# Substitutions in a nanobody against a DUF6950 protein

A tryptophan, set in a loop just beyond a helix, marked the site on this target, the DUF6950 domain-containing protein of Paracoccus methylarcula. The site also took in strands that mixed hydrophobic side chains with lysines.

Target sequence: MRIIMTEVGDYIRATWGAHWQYGVVDCTMWPADWCVLAWGFDPAAAFRGAYADADGARDLIGGDMLVPLIDGEIGAYRRETAREGDVGVIRIAGLQVGAIRHLEKWAFRKPFGVGIVKLDAIAVWGV

Starting nanobody (VHH): QVQLQESGGGLVQAGGSLRLSCAASGSTDSINFMGWYRQAPGKEREQVAGIYDDDFILYADSVKGRFTISRDNDTVYLQMNSLKPEDTAVYYCAAEDEDEVPKDFGPDYWGQGTQVTVSS

Predicted complex (target, then binder):
């Protein structure tokens, strides 16, 4: 079995301690930065940096708008079965949250590091 | 449910060492993360070290090379060497359960905290 976690695992180890900053390093931009690294394009290009605090994030991606915004950029890459390194949207505390597929689980960025949870994703995209 | 009990905090001179322990009890079978956070007066709580799935270990840059986290079943340890006054904080054990639906962006369980004070 190929060690399928080395590239995502390396990204987590390199980035989990980066200082949280809405619109730069947060639950949405962290998975988007992974896409830039792994795929060479940015699924958040249309809204990166468009908010700078929790209220701005809620105004832009609250009300379950994260999936539609990502679909607007990479909807052609929707996938039914997640693979290592795919990005997805999960639900945390009632919010849509971006996540990276890692070892059959979902890794997501938190204000204090990274969480890894065994949840079903609402949507999955893979290149 | 899971209960976390810390021990090992105290007062130590700069350059000294302390070893924190945290025992988890209760419904622990699906705990996939155990780790340590700290909060100094007037500062935000920060993650210090954590173990995901027994082998995936993360350290804050400020403690790399000085602190070592390890886990033996439902007990996590933090060996703290070369302590500095800047390490003075309340240290909290934390755990996450992969089968719990997260209620917020924090860990699912917190300990009560143990004070570590490093004098110059």
């Amino acid at each position: 079995m190929r060690i399928i976690m080395t590239e995502v695992g390396d990204y987590i180890r390199a980035t989990w301690g980066a200082h949280w900053q809405y619109g730069v390093v947060d639950c949405t931009m962290w998975p988007a930065d992974w896409c830039v690294l792994a795929w060479g394009f940015d699924p958040a290009a249309a809204f990166r940096g468009a908010y700078a605090d929790a209220d701005g994030a809620r105004d832009l991606i609250g009300g379950d708008m994260l999936v539609p915004l990502i679909d607007g950029e990479i909807g052609a890459y929707r996938r039914e079965t997640a693979r290592e390194g795919d990005v997805g949207v999960i639900r945390i505390a009632g919010l849509q949250v971006g996540a990276i597929r890692h070892l059959e689980k979902w890794a997501f960025r938190k204000p204090f590091g990274v969480g890894i949870v065994k949840l079903d994703a609402i949507a999955v995209w893979g290149v | 449910q899971v209960q976390l009990q810390e021990s090992g905090g105290g007062l130590v001179q700069a350059g000294g060492s302390l070893r924190l322990s945290c025992a988890a009890s209760g419904s622990t079978d699906s705990i996939n993360f155990m780790g340590w956070y700290r909060q100094a007066p007037g500062k935000e709580r920060e993650q210090v070290a954590g173990i995901y799935d027994d082998d995936f270990i993360l350290y804050a840059d400020s403690v790399k090379g000085r602190f070592t986290i390890s886990r033996d079943n439902d007990t996590v340890y933090l060996q703290m060497n070369s302590l500095k006054p800047e390490d003075t904080a309340v240290y909290y054990c934390a755990a996450e359960d992969e089968d719990e639906v997260p209620k917020d962006f924090g860990p699912d369980y917190w300990g009560q905290g143990t004070q570590v004070t490093v004098s110059s």

Numbering runs sequentially along each chain, without an antibody scheme. All structures and effects described here were computed from a model, and remain plausible but untested predictions.

At the start, binder Q47 and L58 rested against that tryptophan, W16. CDR2 met the target's helix, framework residues Y37 and R45 lay against target F112, and CDR3 supplied acidic partners for the lysines along with nonpolar contacts around target I92. Each step altered the incumbent, the best design up to that point.

## Step 1: F56→I, Y59→D, E98→I

Together, F56→I and Y59→D in CDR2 and E98→I in CDR3 were predicted to diminish binding. F56 had covered target G9, I12 and R13, whereas I56 met H102, L103 and I116. D59 gained a backbone hydrogen bond with target W16, but uncharged I98 could not keep the salt bridges to target K105 and K118. Leaving the helix or losing the charge may have been costly. The incumbent stayed.

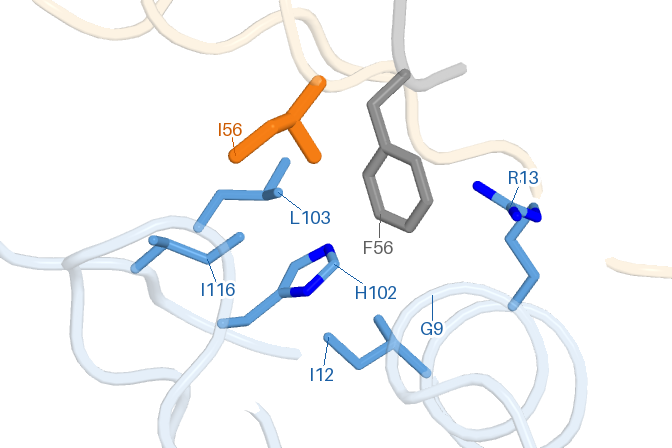
F56→I near target G9, I12, R13, H102, L103 and I116, with the old side chain gray, the new one orange and target residues blue. Dashes in these pictures mark polar contacts in a single prediction; the description keeps to bonds found in a majority of the models.

## Step 2: F105→P

F105→P in CDR3 was expected to give a weaker binder and was dropped. The phenylalanine had spanned target I92, V97, F108, K110 and P111, while proline reached only P111. The nanobody shifted and gained contacts with target A93 and F112, apparently too little compensation for uncovering this largely hydrophobic patch.

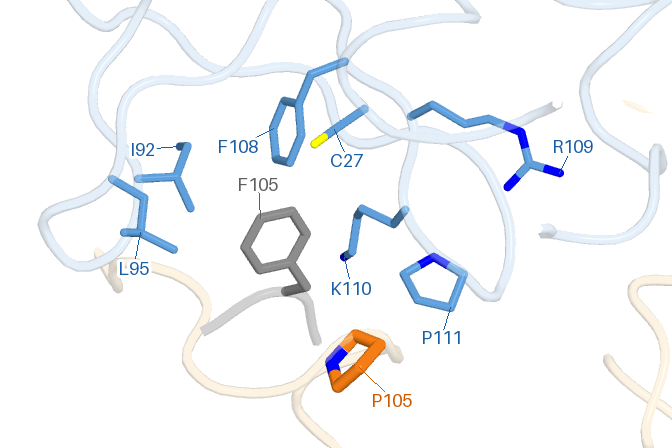
F105→P with target I92, F108, K110 and P111.

## Step 3: Y52→F

Y52→F in CDR2 was predicted to be harmless, but brought no gain and was not kept. Removing the hydroxyl cost a hydrogen bond to the backbone of target V114, while the ring stayed against I116 and also met W16. The hydroxyl therefore seemed dispensable.

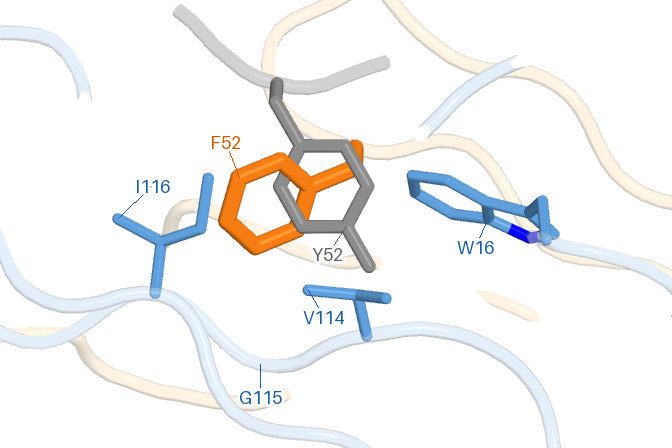
Y52→F beside target W16, V114 and I116.

## Step 4: L58→F, E98→Y, F105→V

The combination of L58→F in CDR2 with E98→Y and F105→V in CDR3 was predicted to be harmful and was discarded. L58 had touched target R13 and W16, E98 had paired with target lysines, and F105 had covered the hydrophobic patch. The variant could not be placed reliably on the target, so its contacts offered no explanation.

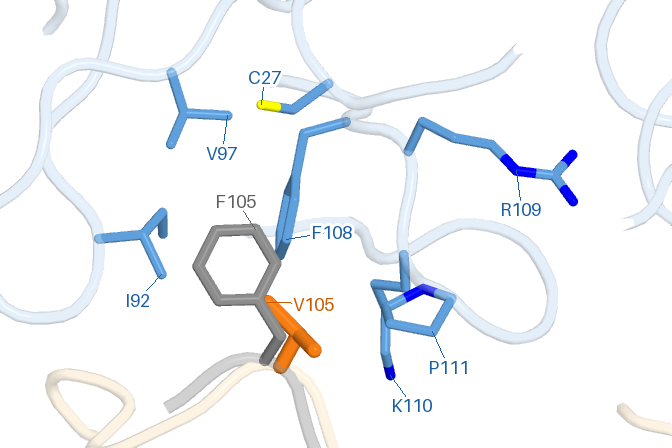
F105→V and target I92, V97, F108 and P111.

## Step 5: N32→D

Predicted binding was about the same after N32→D in CDR1, and the incumbent stood. The asparagine's hydrogen bond to the backbone of target I116 gave way to a salt bridge with K105, while binder D99 lost its bridge to target K118. These polar gains and losses may have roughly cancelled.

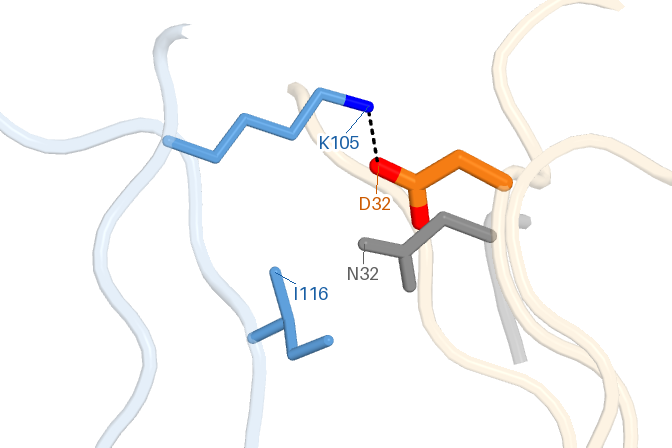
N32→D with target K105 and I116.

## Step 6: D104→L

D104→L in CDR3 was predicted to be neutral and was not adopted. Aspartate had only grazed target I92 and A93, and leucine settled against I92. However, the nanobody moved and its F105 lost contact with that same isoleucine, suggesting that one hydrophobic contact had merely replaced another.

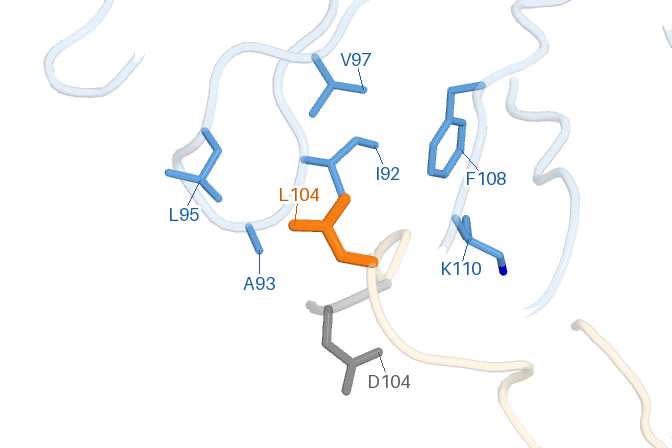
D104→L near target I92, A93 and F108.

## Step 7: F105→I

With F105→I, the nanobody was expected to be a weaker binder, so phenylalanine stayed. Isoleucine at this CDR3 position held on to target K110 and P111 but lost I92, V97 and F108. Hydrophobicity alone seemed insufficient, perhaps because the shorter, branched side chain could not reach across the patch from this loop.

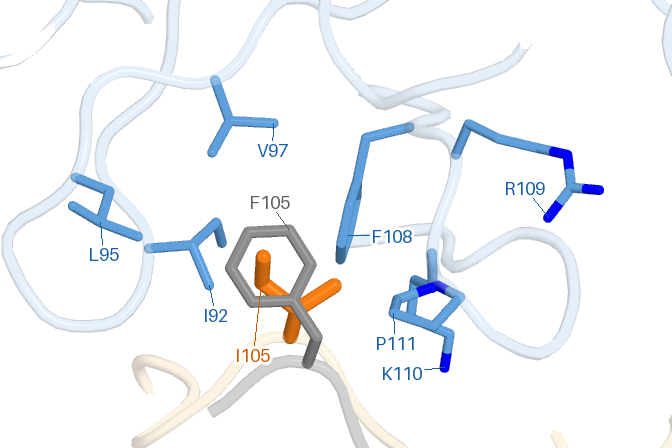
F105→I among target I92, V97, F108, K110 and P111.

## Step 8: Y52→F, P102→Q, F105→P

Y52→F in CDR2, joined by P102→Q and F105→P in CDR3, was predicted to boost binding, and this variant became the incumbent. F52 remained against target I116. Where P102 had touched target I92 and V117, Q102 lay against L119 and made a backbone-to-backbone hydrogen bond with A93. P105 covered less than phenylalanine had, but met target I92 and hydrogen-bonded through its backbone to K110. Binder F33, Y37 and Q47 gained contacts, although the salt bridges to target K118 disappeared.

Alone, F105→P had been unfavorable and Y52→F neutral. Proline restricts the backbone and lacks an amide hydrogen, so moving it from 102 to 105 may have let CDR3 fit differently. P102→Q was not tested alone, and the credit belonged to the combination.

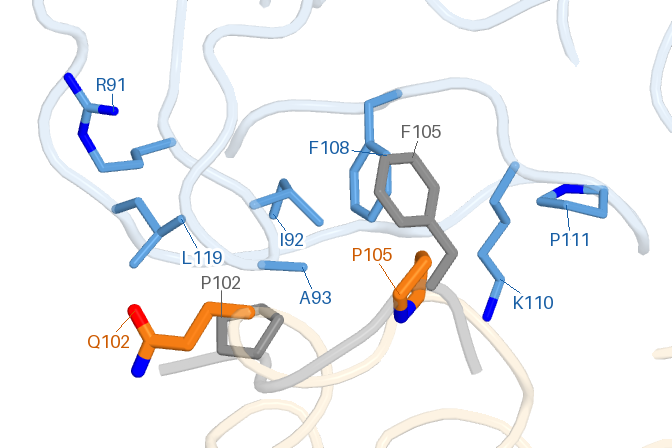
F105→P and P102→Q with target I92, A93, K110 and L119.

## Step 9: V101→M

V101→M in CDR3 was predicted to be helpful and was carried forward. Valine had only skimmed target I92, F108, K110 and V117. Methionine nestled against F108 and V117, and binder P105 now reached target F108 as well. The longer, flexible side chain probably filled nonpolar space that valine had left open.

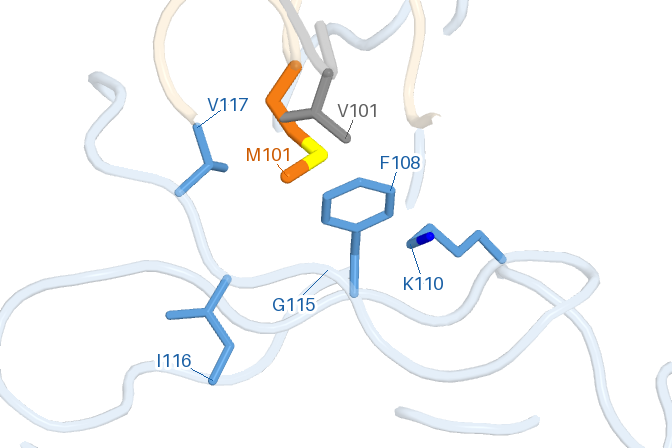
V101→M beside target F108, K110 and V117.

## Step 10: F33→Y, F56→L, G106→N

A much weaker binder was expected from F33→Y, F56→L and G106→N, one in each CDR, and none was retained. Y33 kept little of the former contact with target W16. L56 held target I12 and R13 but lost G9 and I116, while N106, like the glycine, hardly engaged the target. Binder Y37 and R45 also stopped packing against target F112. The penalty plausibly reflected looser packing in several places.

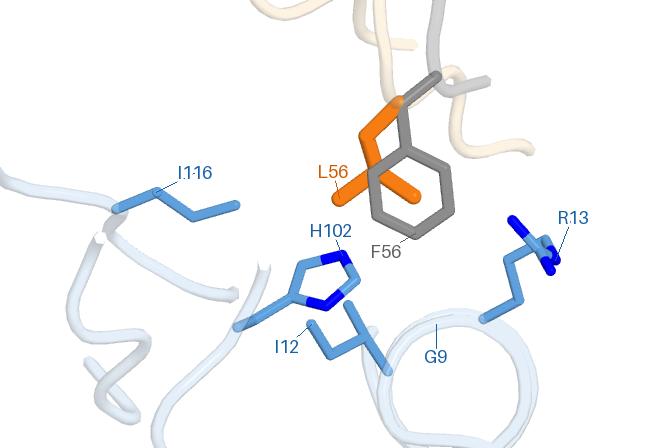
F56→L with target G9, I12, R13 and I116.

## Step 11: F52→W, K103→D, P107→W

F52→W in CDR2, with K103→D and P107→W in CDR3, was predicted to diminish binding greatly, leaving the incumbent in place. W52 still met target I116, and position 103 remained peripheral. W107 pressed against target I92 and K110, where proline had made little contact, while binder P105 lost I92 and binder F56 lost target G9. The bulky rings may have displaced useful packing, though the contacts did not clearly explain so large a drop.

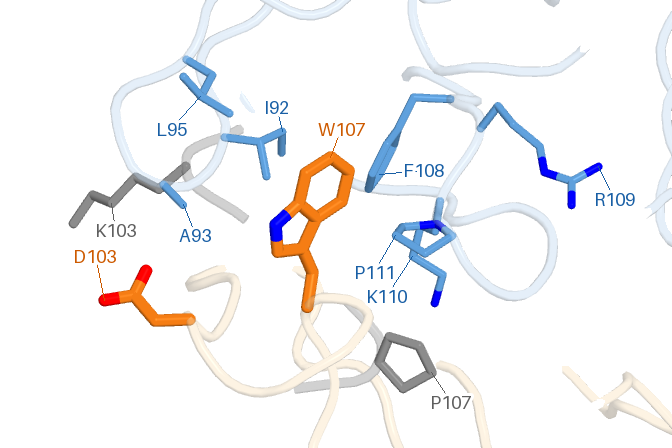
P107→W and K103→D near target I92, A93 and K110, with the old binder overlaid on the new pose.

## Step 12: N32→Y, G50→L, I57→F

N32→Y in CDR1, plus G50→L and I57→F in CDR2, was predicted to be very harmful, and the set was rejected. N32 had hydrogen-bonded to the backbone of target I116, while G50 and I57 had brushed target W16 and R13, respectively. Every substitution added bulk, so crowding was possible, but no dependable arrangement of the complex emerged to support that idea.

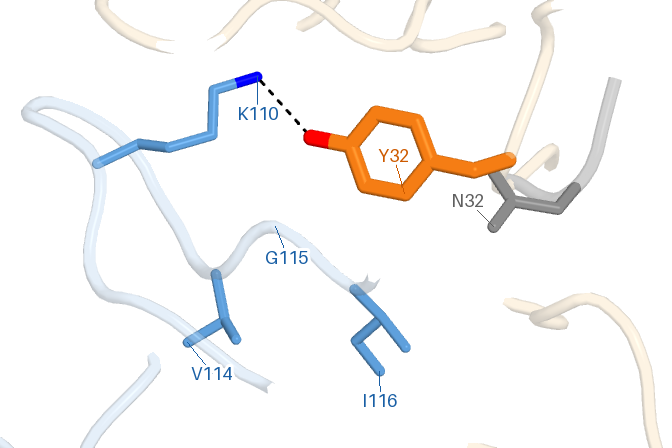
N32→Y and target V114, G115 and I116.

## Step 13: F56→N, E98→T, P105→W

Predicted binding fell sharply with F56→N in CDR2 and E98→T and P105→W in CDR3, so the incumbent remained. N56 traded broad packing on the target helix for a hydrogen bond to R13, and T98 lost the salt bridge to target K105. W105 reached target C27, V97, F108, K110 and P111, but gave up proline's contact with I92. The nanobody shifted, and its M101 left target F108 and V117 for L119. The tryptophan may have gained its place at methionine's expense.

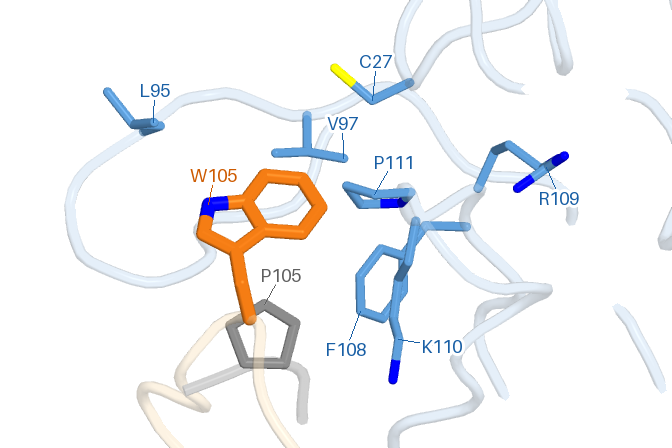
P105→W among target C27, V97, F108, K110 and P111.

## Step 14: F56→T, L58→R, K103→M

The variant carrying F56→T and L58→R in CDR2 and K103→M in CDR3 was expected to be a far weaker binder and was set aside. F56 and L58 had together covered the target helix and W16, whereas K103 had scarcely reached target A93. Lost nonpolar surface and a positive charge near target R13 were plausible causes, but the modelled placement was too uncertain to show new contacts.

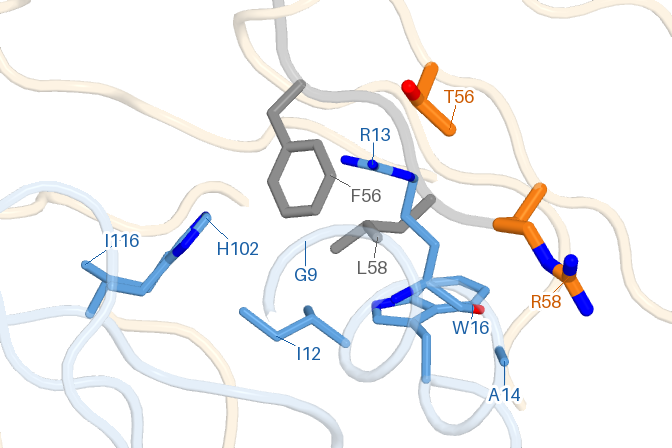
L58→R and F56→T with target G9, I12, R13 and W16.

## Step 15: F56→L, M101→I, P105→M

F56→L in CDR2, with M101→I and P105→M in CDR3, was predicted to diminish binding and was not kept. L56 again lost target G9 and I116, and I101 touched target L119 in place of F108 and V117. M105 spread over target I92, F108, K110 and P111 but lacked proline's backbone hydrogen bond. Its wider packing apparently did not offset the losses.

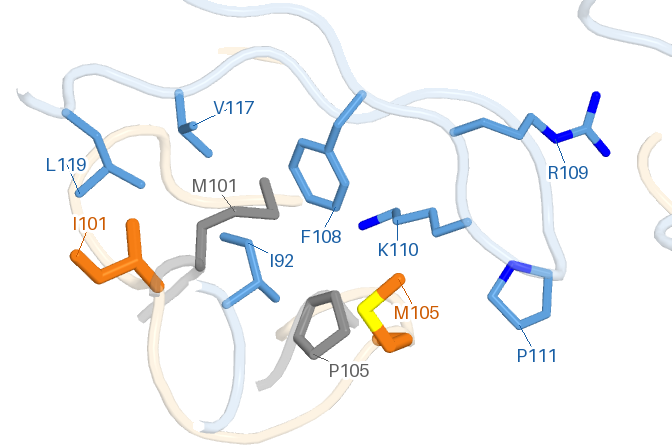
P105→M and M101→I near target I92, F108, V117 and L119.

## The resulting design: Y52→F, V101→M, P102→Q, F105→P

The best design was the incumbent from step 9. It had a confidently modelled interface and was expected to be a much stronger binder than the starting nanobody.

Final sequence: QVQLQESGGGLVQAGGSLRLSCAASGSTDSINFMGWYRQAPGKEREQVAGIFDDDFILYADSVKGRFTISRDNDTVYLQMNSLKPEDTAVYYCAAEDEDEMQKDPGPDYWGQGTQVTVSS

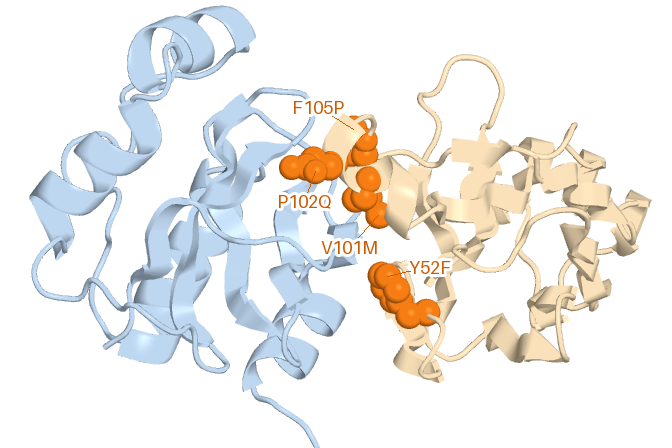
The whole final complex, with the target pale blue, the binder pale orange and side chains that differ from the start as orange spheres.

## What this target wants from a binder

The predictions favored nonpolar cover for the target helix, W16 and I116, supplied by binder F33, F52, F56 and L58. Either tyrosine or phenylalanine served at 52. Every variant that replaced F56 with a smaller or polar residue fared worse, although each also carried other substitutions.

In CDR3, the clearest single preference was for methionine over valine at 101, reaching target F108 and V117. Position 105 depended on context: phenylalanine beat isoleucine and proline in the original loop, yet proline succeeded alongside Q102 and F52.

The favored design also kept acidic E96 and E98 opposite target K110 and K105, and framework Y37, R45 and Q47 around target F112. Salt bridges to target K118 appeared expendable. The predictions argued against stripping hydrophobic side chains from CDR2, adding several bulky residues at once, and gaining contacts at one position while dislodging those of its neighbors.